Biochemist: The target is a bacterial RelE family toxin from a toxin-antitoxin system.

Target sequence: MIQSFGDRETERLSAREPVPSLDPRIARVALRKLRQIDAACRLEDLRIPPGNRLELLRVDRAGQYSIRINDQWRICFKWGDAGPEGVEIVDYH

Starting minibinder sequence: DREEYLKENGKLFEKQGKKIVKAAKKGEGKRRKIKFLLLIVEEFPEELKSSAEDFVKKSKEELSQ

Modelled complex:
């Protein structure tokens, strides 16, 4: 289960609260992905579907993983001992 | 090509889905693991949804034994 969020907007979206700064289409997909992250028991489970493009990030987010929302947006997180931490929707333009 | 995409998507789901069900039989979190699989199926291409849903249904029945 998600242990923590990296920002307030992601936390609000996960709680199904309005996030006016996000395109509703992005918000809908992001919520679905957040529910998948929350339900995942192992990091490797997030490789399905393959469109998630589960990736270990480098440099500025070293030690974090991401899954894809679309070509622009991703959800980034660390995989801690108790599950996903610092879960954050990120604009990767 | 789409045929190859469908083949790879289905193959990966089957492989990882079987691992998840096997873990559920041995441990805790049967409902959570089934929930995860259902959430993944929601994203599936229509060509694969029927078989993926059938897999989850059978897995849920198996875990109820």
């Amino acid at each position: 289960m998600i242990q923590s969020f990296g920002d307030r907007e992601t936390e609000r979206l996960s709680a199904r609260e309005p996030v006016p700064s996000l395109d509703p289409r992005i918000a809908r997909v992001a919520l679905r992905k957040l529910r998948q992250i929350d339900a995942a028991c192992r990091l490797e489970d997030l490789r399905i579907p393959p469109g998630n493009r589960l990736e270990l990030l480098r440099v500025d987010r070293a030690g974090q993983y991401s899954i894809r929302i679309n070509d622009q947006w991703r959800i980034c997180f660390k995989w801690g001992d108790a599950g996903p931490e610092g879960v954050e929707i990120v604009d990767y333009h | 090509d789409r045929e190859e995409y469908l083949k790879e998507n289905g193959k990966l789901f089957e492989k990882q889905g079987k691992k998840i069900v096997k873990a559920a039989k041995k441990g805790e979190g049967k409902r959570r693991k089934i929930k995860f699989l259902l959430l993944i199926v929601e994203e599936f291409p229509e060509e694969l949804k029927s078989s993926a849903e059938d897999f989850v249904k059978k897995s849920k029945e198996e875990l109820s034994q």

Every structure and outcome here is a prediction, and none comes from a binding measurement.

How does the binder fare with R to L at position 32?

Structural biologist: That edit is strongly disfavored by the calculation. Binder R32, on helix 2, hydrogen-bonds to the backbone of target D38, A39 and A40 and rests against A39 and C41. With leucine, no reliable bound arrangement emerges. Presumably this patch of backbone needs a long, positively charged partner.

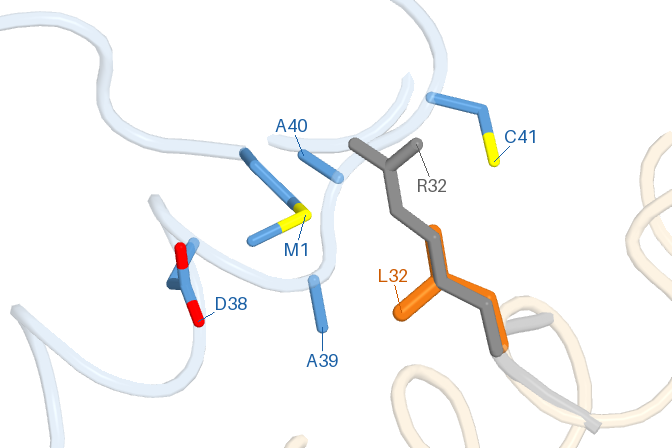
R to L at position 32, with the old side chain in gray, the new one in orange, and target M1, D38, A39, A40 and C41 in blue. Each close-up shows one of several predicted models, with close polar atoms joined by dashes; a bond that most other predictions lack is treated as absent in the text.

Biochemist: From the starting design again, what about F to L at position 36?

Structural biologist: It is computed to be very unfavorable. Binder F36, on helix 2, lies against target Q36, A39, A40, D45 and I48. The leucine candidate cannot be placed with confidence, possibly because a smaller side chain cannot span that broad surface.

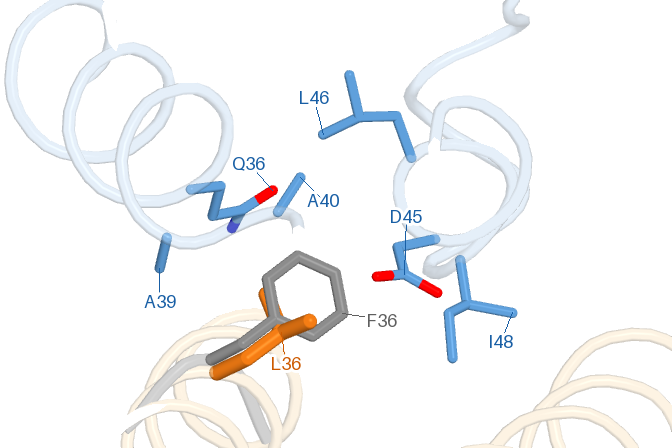
F to L at position 36, with target Q36, A39, A40, D45, L46 and I48.

Biochemist: And E to I at position 43?

Structural biologist: The calculation heavily disfavors it. Binder E43, on helix 2, forms a salt bridge with target K33, hydrogen-bonds to target Q36 and touches target R32 and P49. Isoleucine offers this basic patch neither a charge nor a hydrogen bond, which may be why the binder's placement becomes uncertain.

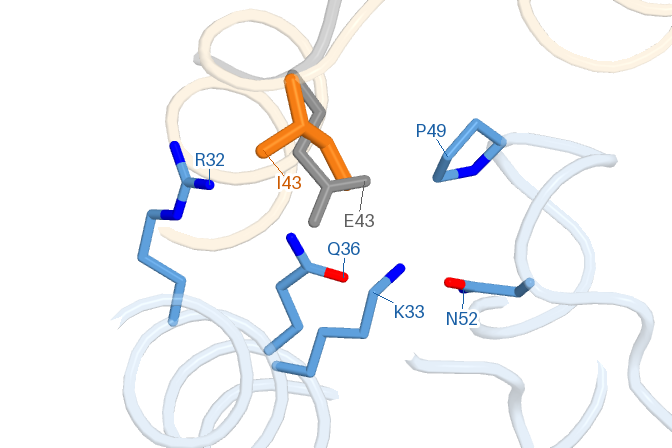
E to I at position 43, with target R32, K33, Q36, P49 and N52.

Biochemist: What does E to W at position 42 do?

Structural biologist: This is also strongly disfavored, so the starting design remains the reference. Binder E42, on helix 2, only grazes target R32, yet tryptophan leaves no dependable model of the complex. So faint a contact explains little, though lost charge attraction or added bulk could matter.

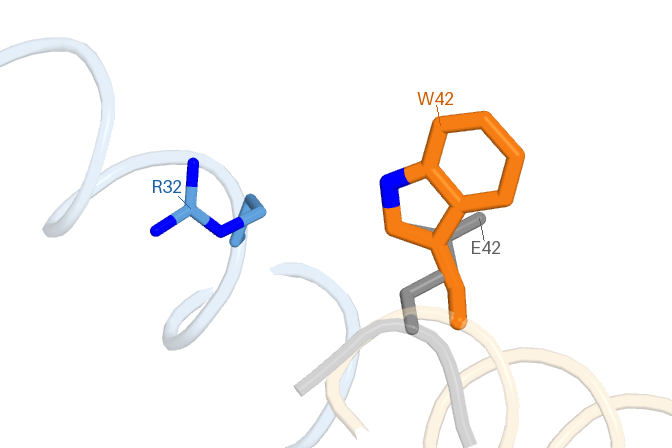
E to W at position 42, with target R32.

Biochemist: How about I to V at position 40?

Structural biologist: The calculation favors it, and this candidate becomes the reference. On helix 2, valine keeps isoleucine's contacts with target I48 and P49 but gives up target Q36. Binder F13 now reaches target I48, and binder F36 reaches target L46. Trimming one carbon may let the surfaces settle together.

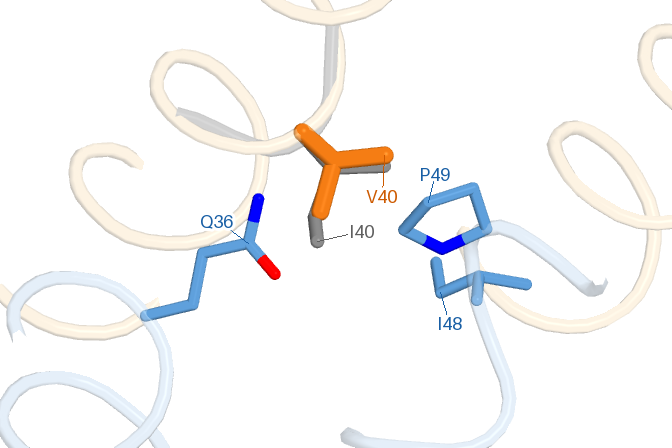
I to V at position 40, with target Q36, I48 and P49.

Biochemist: With V40 in the binder, what comes of K to S at position 33?

Structural biologist: That is computed to be favorable and joins V40 in the reference. The lysine on helix 2 leans on target C41, whereas serine hardly reaches it. Binder Q16 gains a hydrogen bond to the backbone of target E44, and binder A23 meets target R42. Target A39 loses its contacts with binder R32 and meets binder K35. A shorter side chain may allow a better seating.

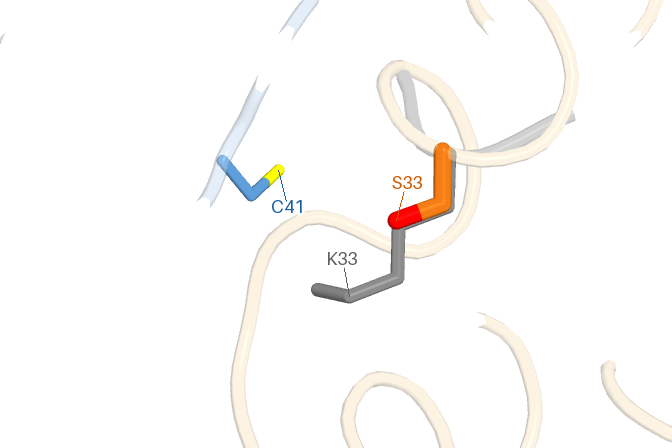
K to S at position 33, with target C41.

Biochemist: What happens with V to Y at position 40?

Structural biologist: It is disfavored by a wide margin, so valine stays. Tyrosine still touches target I48 and P49, but binder F13 leaves I48 and binder Q16 loses its bond to target E44. Valine ranks above both isoleucine and tyrosine, which suggests that space here is tight.

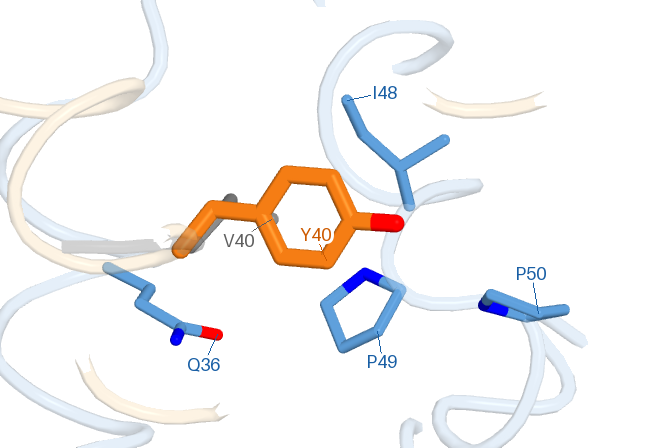
V to Y at position 40, with target Q36, I48, P49 and P50.

Biochemist: And I to F at position 20?

Structural biologist: This candidate is computed to be highly unfavorable. On helix 1, phenylalanine keeps isoleucine's contact with target D45 and adds target I48. However, binder Q16 loses its bond to target E44, and binder R32 loses a contact with target M1. The ring may make room for itself at its neighbors' expense.

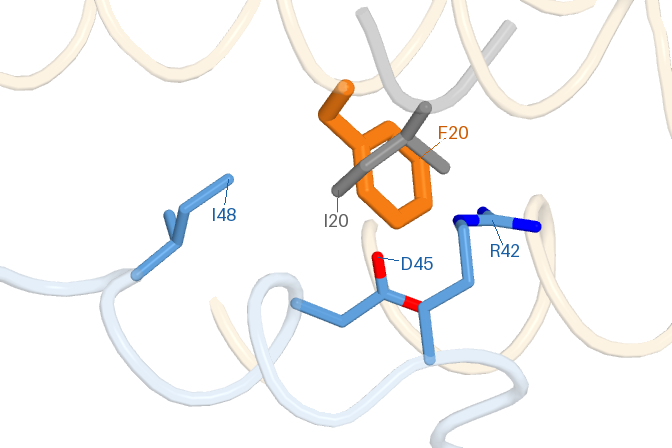
I to F at position 20, with target R42, D45 and I48.

Biochemist: Where does G to Y at position 17 land?

Structural biologist: The calculation strongly disfavors it. Binder G17, on helix 1, just brushes target I48, and tyrosine makes no lasting contact with the target. The contacts leave the cause open, although a large ring may not fit where glycine sits.

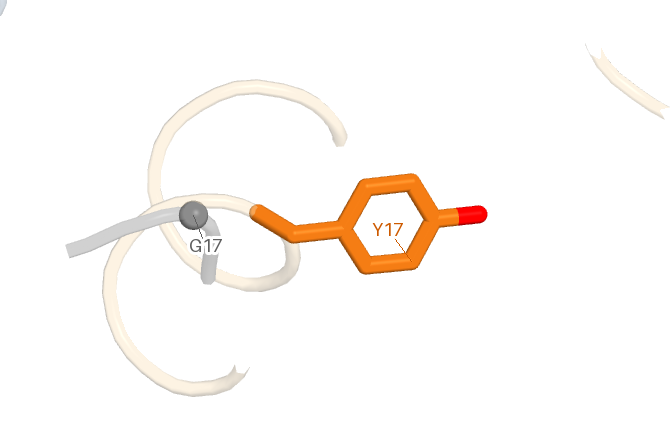
G to Y at position 17, with no target residue near enough to show.

Biochemist: What about N to S at position 9?

Structural biologist: It is computed to be about neutral, and the reference keeps asparagine. Binder N9, on helix 1, rests on target P50, which serine only skims. That contact seems to contribute little.

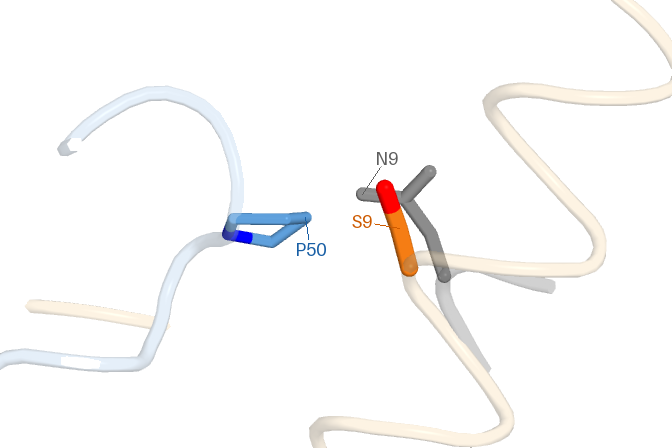
N to S at position 9, with target P50.

Biochemist: How does F to M at position 44 compare?

Structural biologist: Methionine is favored by the calculation and enters the reference alongside S33 and V40. The position lies in a binder loop, where neither side chain touches the target consistently, so interface contacts do not explain the gain.

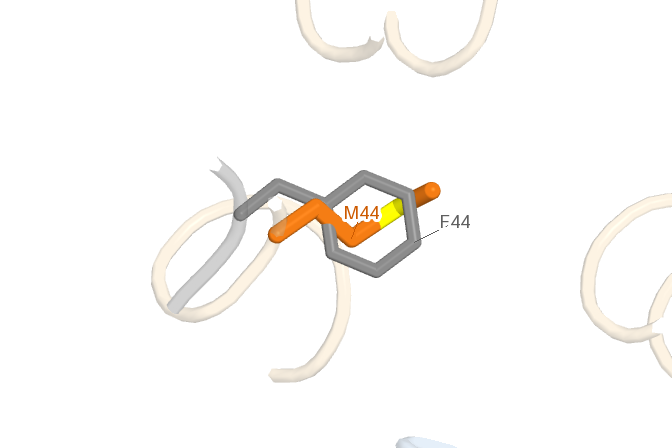
F to M at position 44, with no target residue within drawing range.

Biochemist: On that reference, what does I to L at position 20 give?

Structural biologist: The calculation is essentially indifferent, so isoleucine stays. Both side chains sit against target D45. Given the phenylalanine result, the site appears to suit a medium aliphatic residue, with either branching pattern.

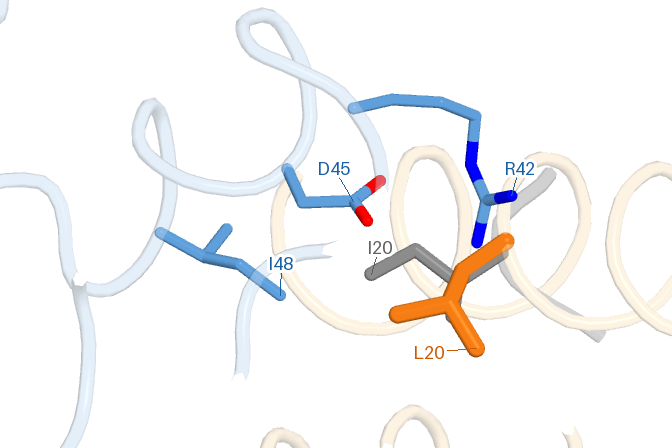
I to L at position 20, with target R42, D45 and I48.

Biochemist: And E to Y at position 62?

Structural biologist: That is computed to be very unfavorable. Neither residue, on helix 3, holds a contact with the target. Even so, binder L12 comes away from target P50, and binder Q16 from target E44 and I48. The effect looks indirect, perhaps through a change in how the binder's helices sit together.

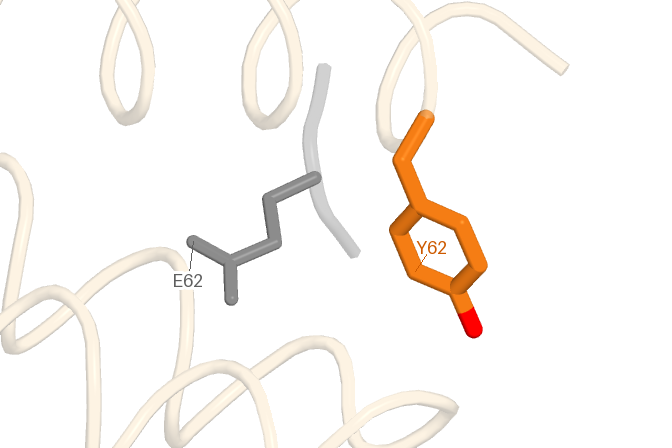
E to Y at position 62, with the old binder overlaid on the new pose and no target residue near enough to show.

Biochemist: What is the outcome of R to K at position 32?

Structural biologist: It is neither favored nor disfavored to any real degree, and arginine is kept. Lysine touches target A39 and C41 but lacks arginine's contact with target M1 and its hydrogen bonds to the backbone of D38 and A40. Since leucine fares so poorly in the starting design, positive charge and reach may matter more than those particular bonds.

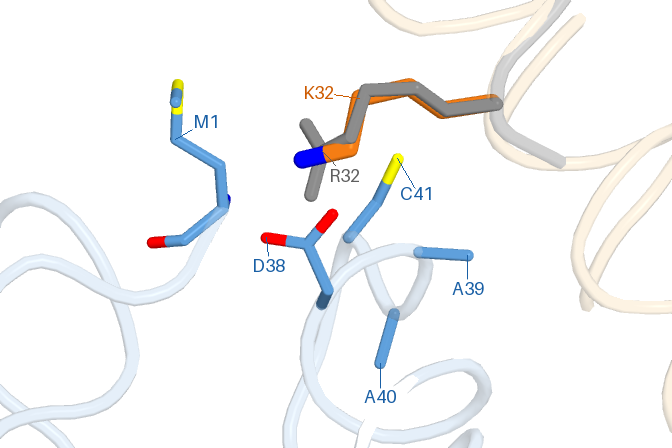
R to K at position 32, with target M1, D38, A39, A40 and C41.

Biochemist: How about L to R at position 12?

Structural biologist: The calculation puts it about level with the reference, which keeps leucine. Binder L12, on helix 1, touches target I48 and P50, while arginine retains only P50. Its long hydrocarbon stem may partly stand in for leucine.

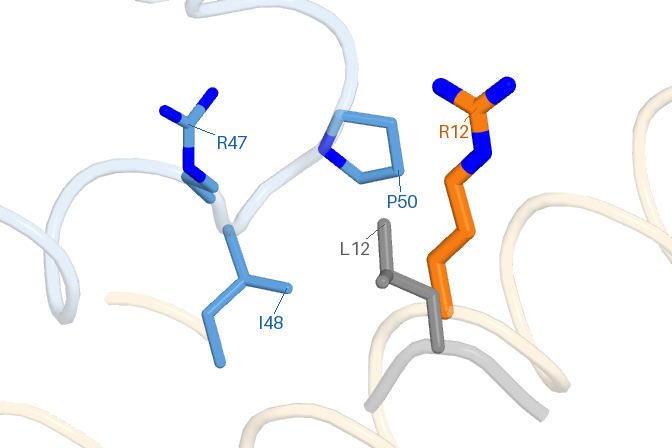
L to R at position 12, with target R47, I48 and P50.

Biochemist: What follows from Q to N at position 16?

Structural biologist: This too is computed to be roughly neutral and is not carried forward. On helix 1, the shorter asparagine still meets target I48 but loses the hydrogen bond to the backbone of target E44. Several strongly disfavored candidates also lack that bond, so its loss alone probably does not explain them.

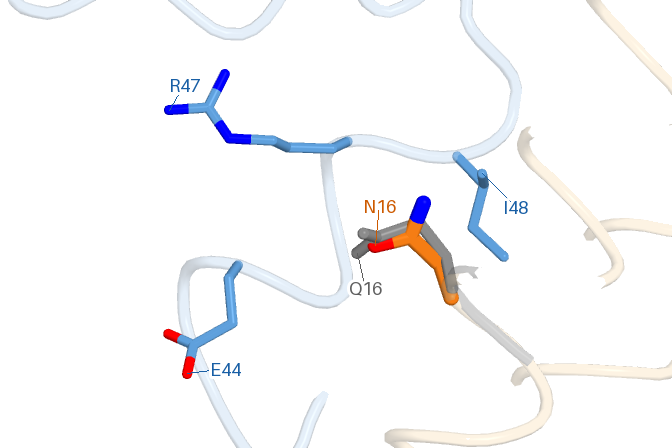
Q to N at position 16, with target E44, R47 and I48.

Biochemist: And F to V at position 36?

Structural biologist: Valine is disfavored by the calculation, so phenylalanine stays. The ring covers target Q36, A39, A40, D45, L46 and I48, whereas valine reaches only A39. New hydrogen bonds, from binder R32 to the backbone of target A39 and from binder S33 to target R42, apparently do not compensate. As with leucine, a smaller side chain seems to cover too little, though the two are compared with different references.

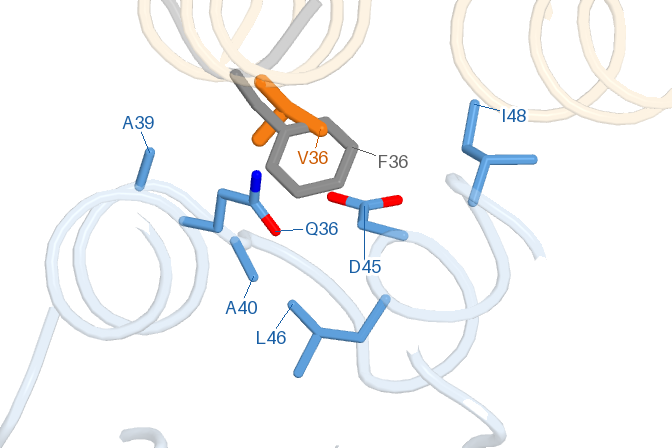
F to V at position 36, with target Q36, A39, A40, D45, L46 and I48.

Biochemist: Which candidate ranks highest overall?

Structural biologist: The one combining K to S at position 33, I to V at position 40 and F to M at position 44. It is computed to be far more favorable than the start, and its interface is predicted with confidence.

Its sequence is: DREEYLKENGKLFEKQGKKIVKAAKKGEGKRRSIKFLLLVVEEMPEELKSSAEDFVKKSKEELSQ

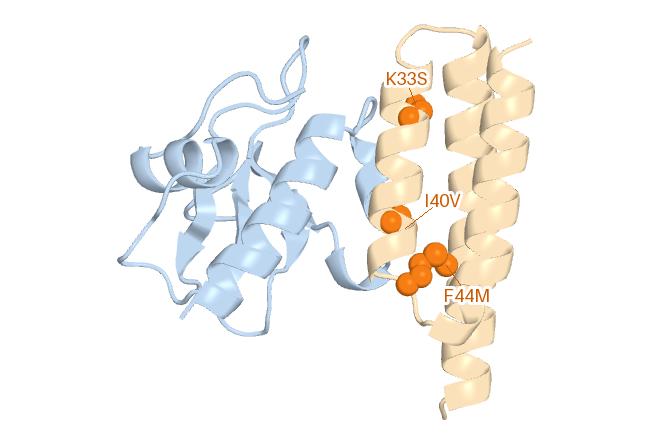
The whole final complex, with the target in pale blue, the binder in pale orange and the side chains that differ from the start as orange spheres.

Biochemist: So what does this target want from a binder?

Structural biologist: The predictions favor an interface carried by the binder's helix 2. Position 36 suits a broad ring like phenylalanine, spread over the target surface around A39 and I48. Position 40 suits a compact valine against target I48 and P49. Charges flank this center: arginine or lysine at binder position 32, near target C41, and glutamate at position 43, which in the final model forms salt bridges with target R32 and K33.

Helix 1 adds support along target D45, I48 and P50. It does best with isoleucine or leucine at position 20 and tolerates the edits at 9, 12 and 16. The predictions also prefer a small serine at binder position 33 and, for unclear reasons, methionine at 44.

They disfavor shrinking binder F36, replacing the charges at 32 or 43 with aliphatic side chains, and putting aromatic rings at 17, 20 or 40. They also argue against swapping the binder's glutamates at 42 and 62 for large aromatics, even though these positions have little or no contact with the target.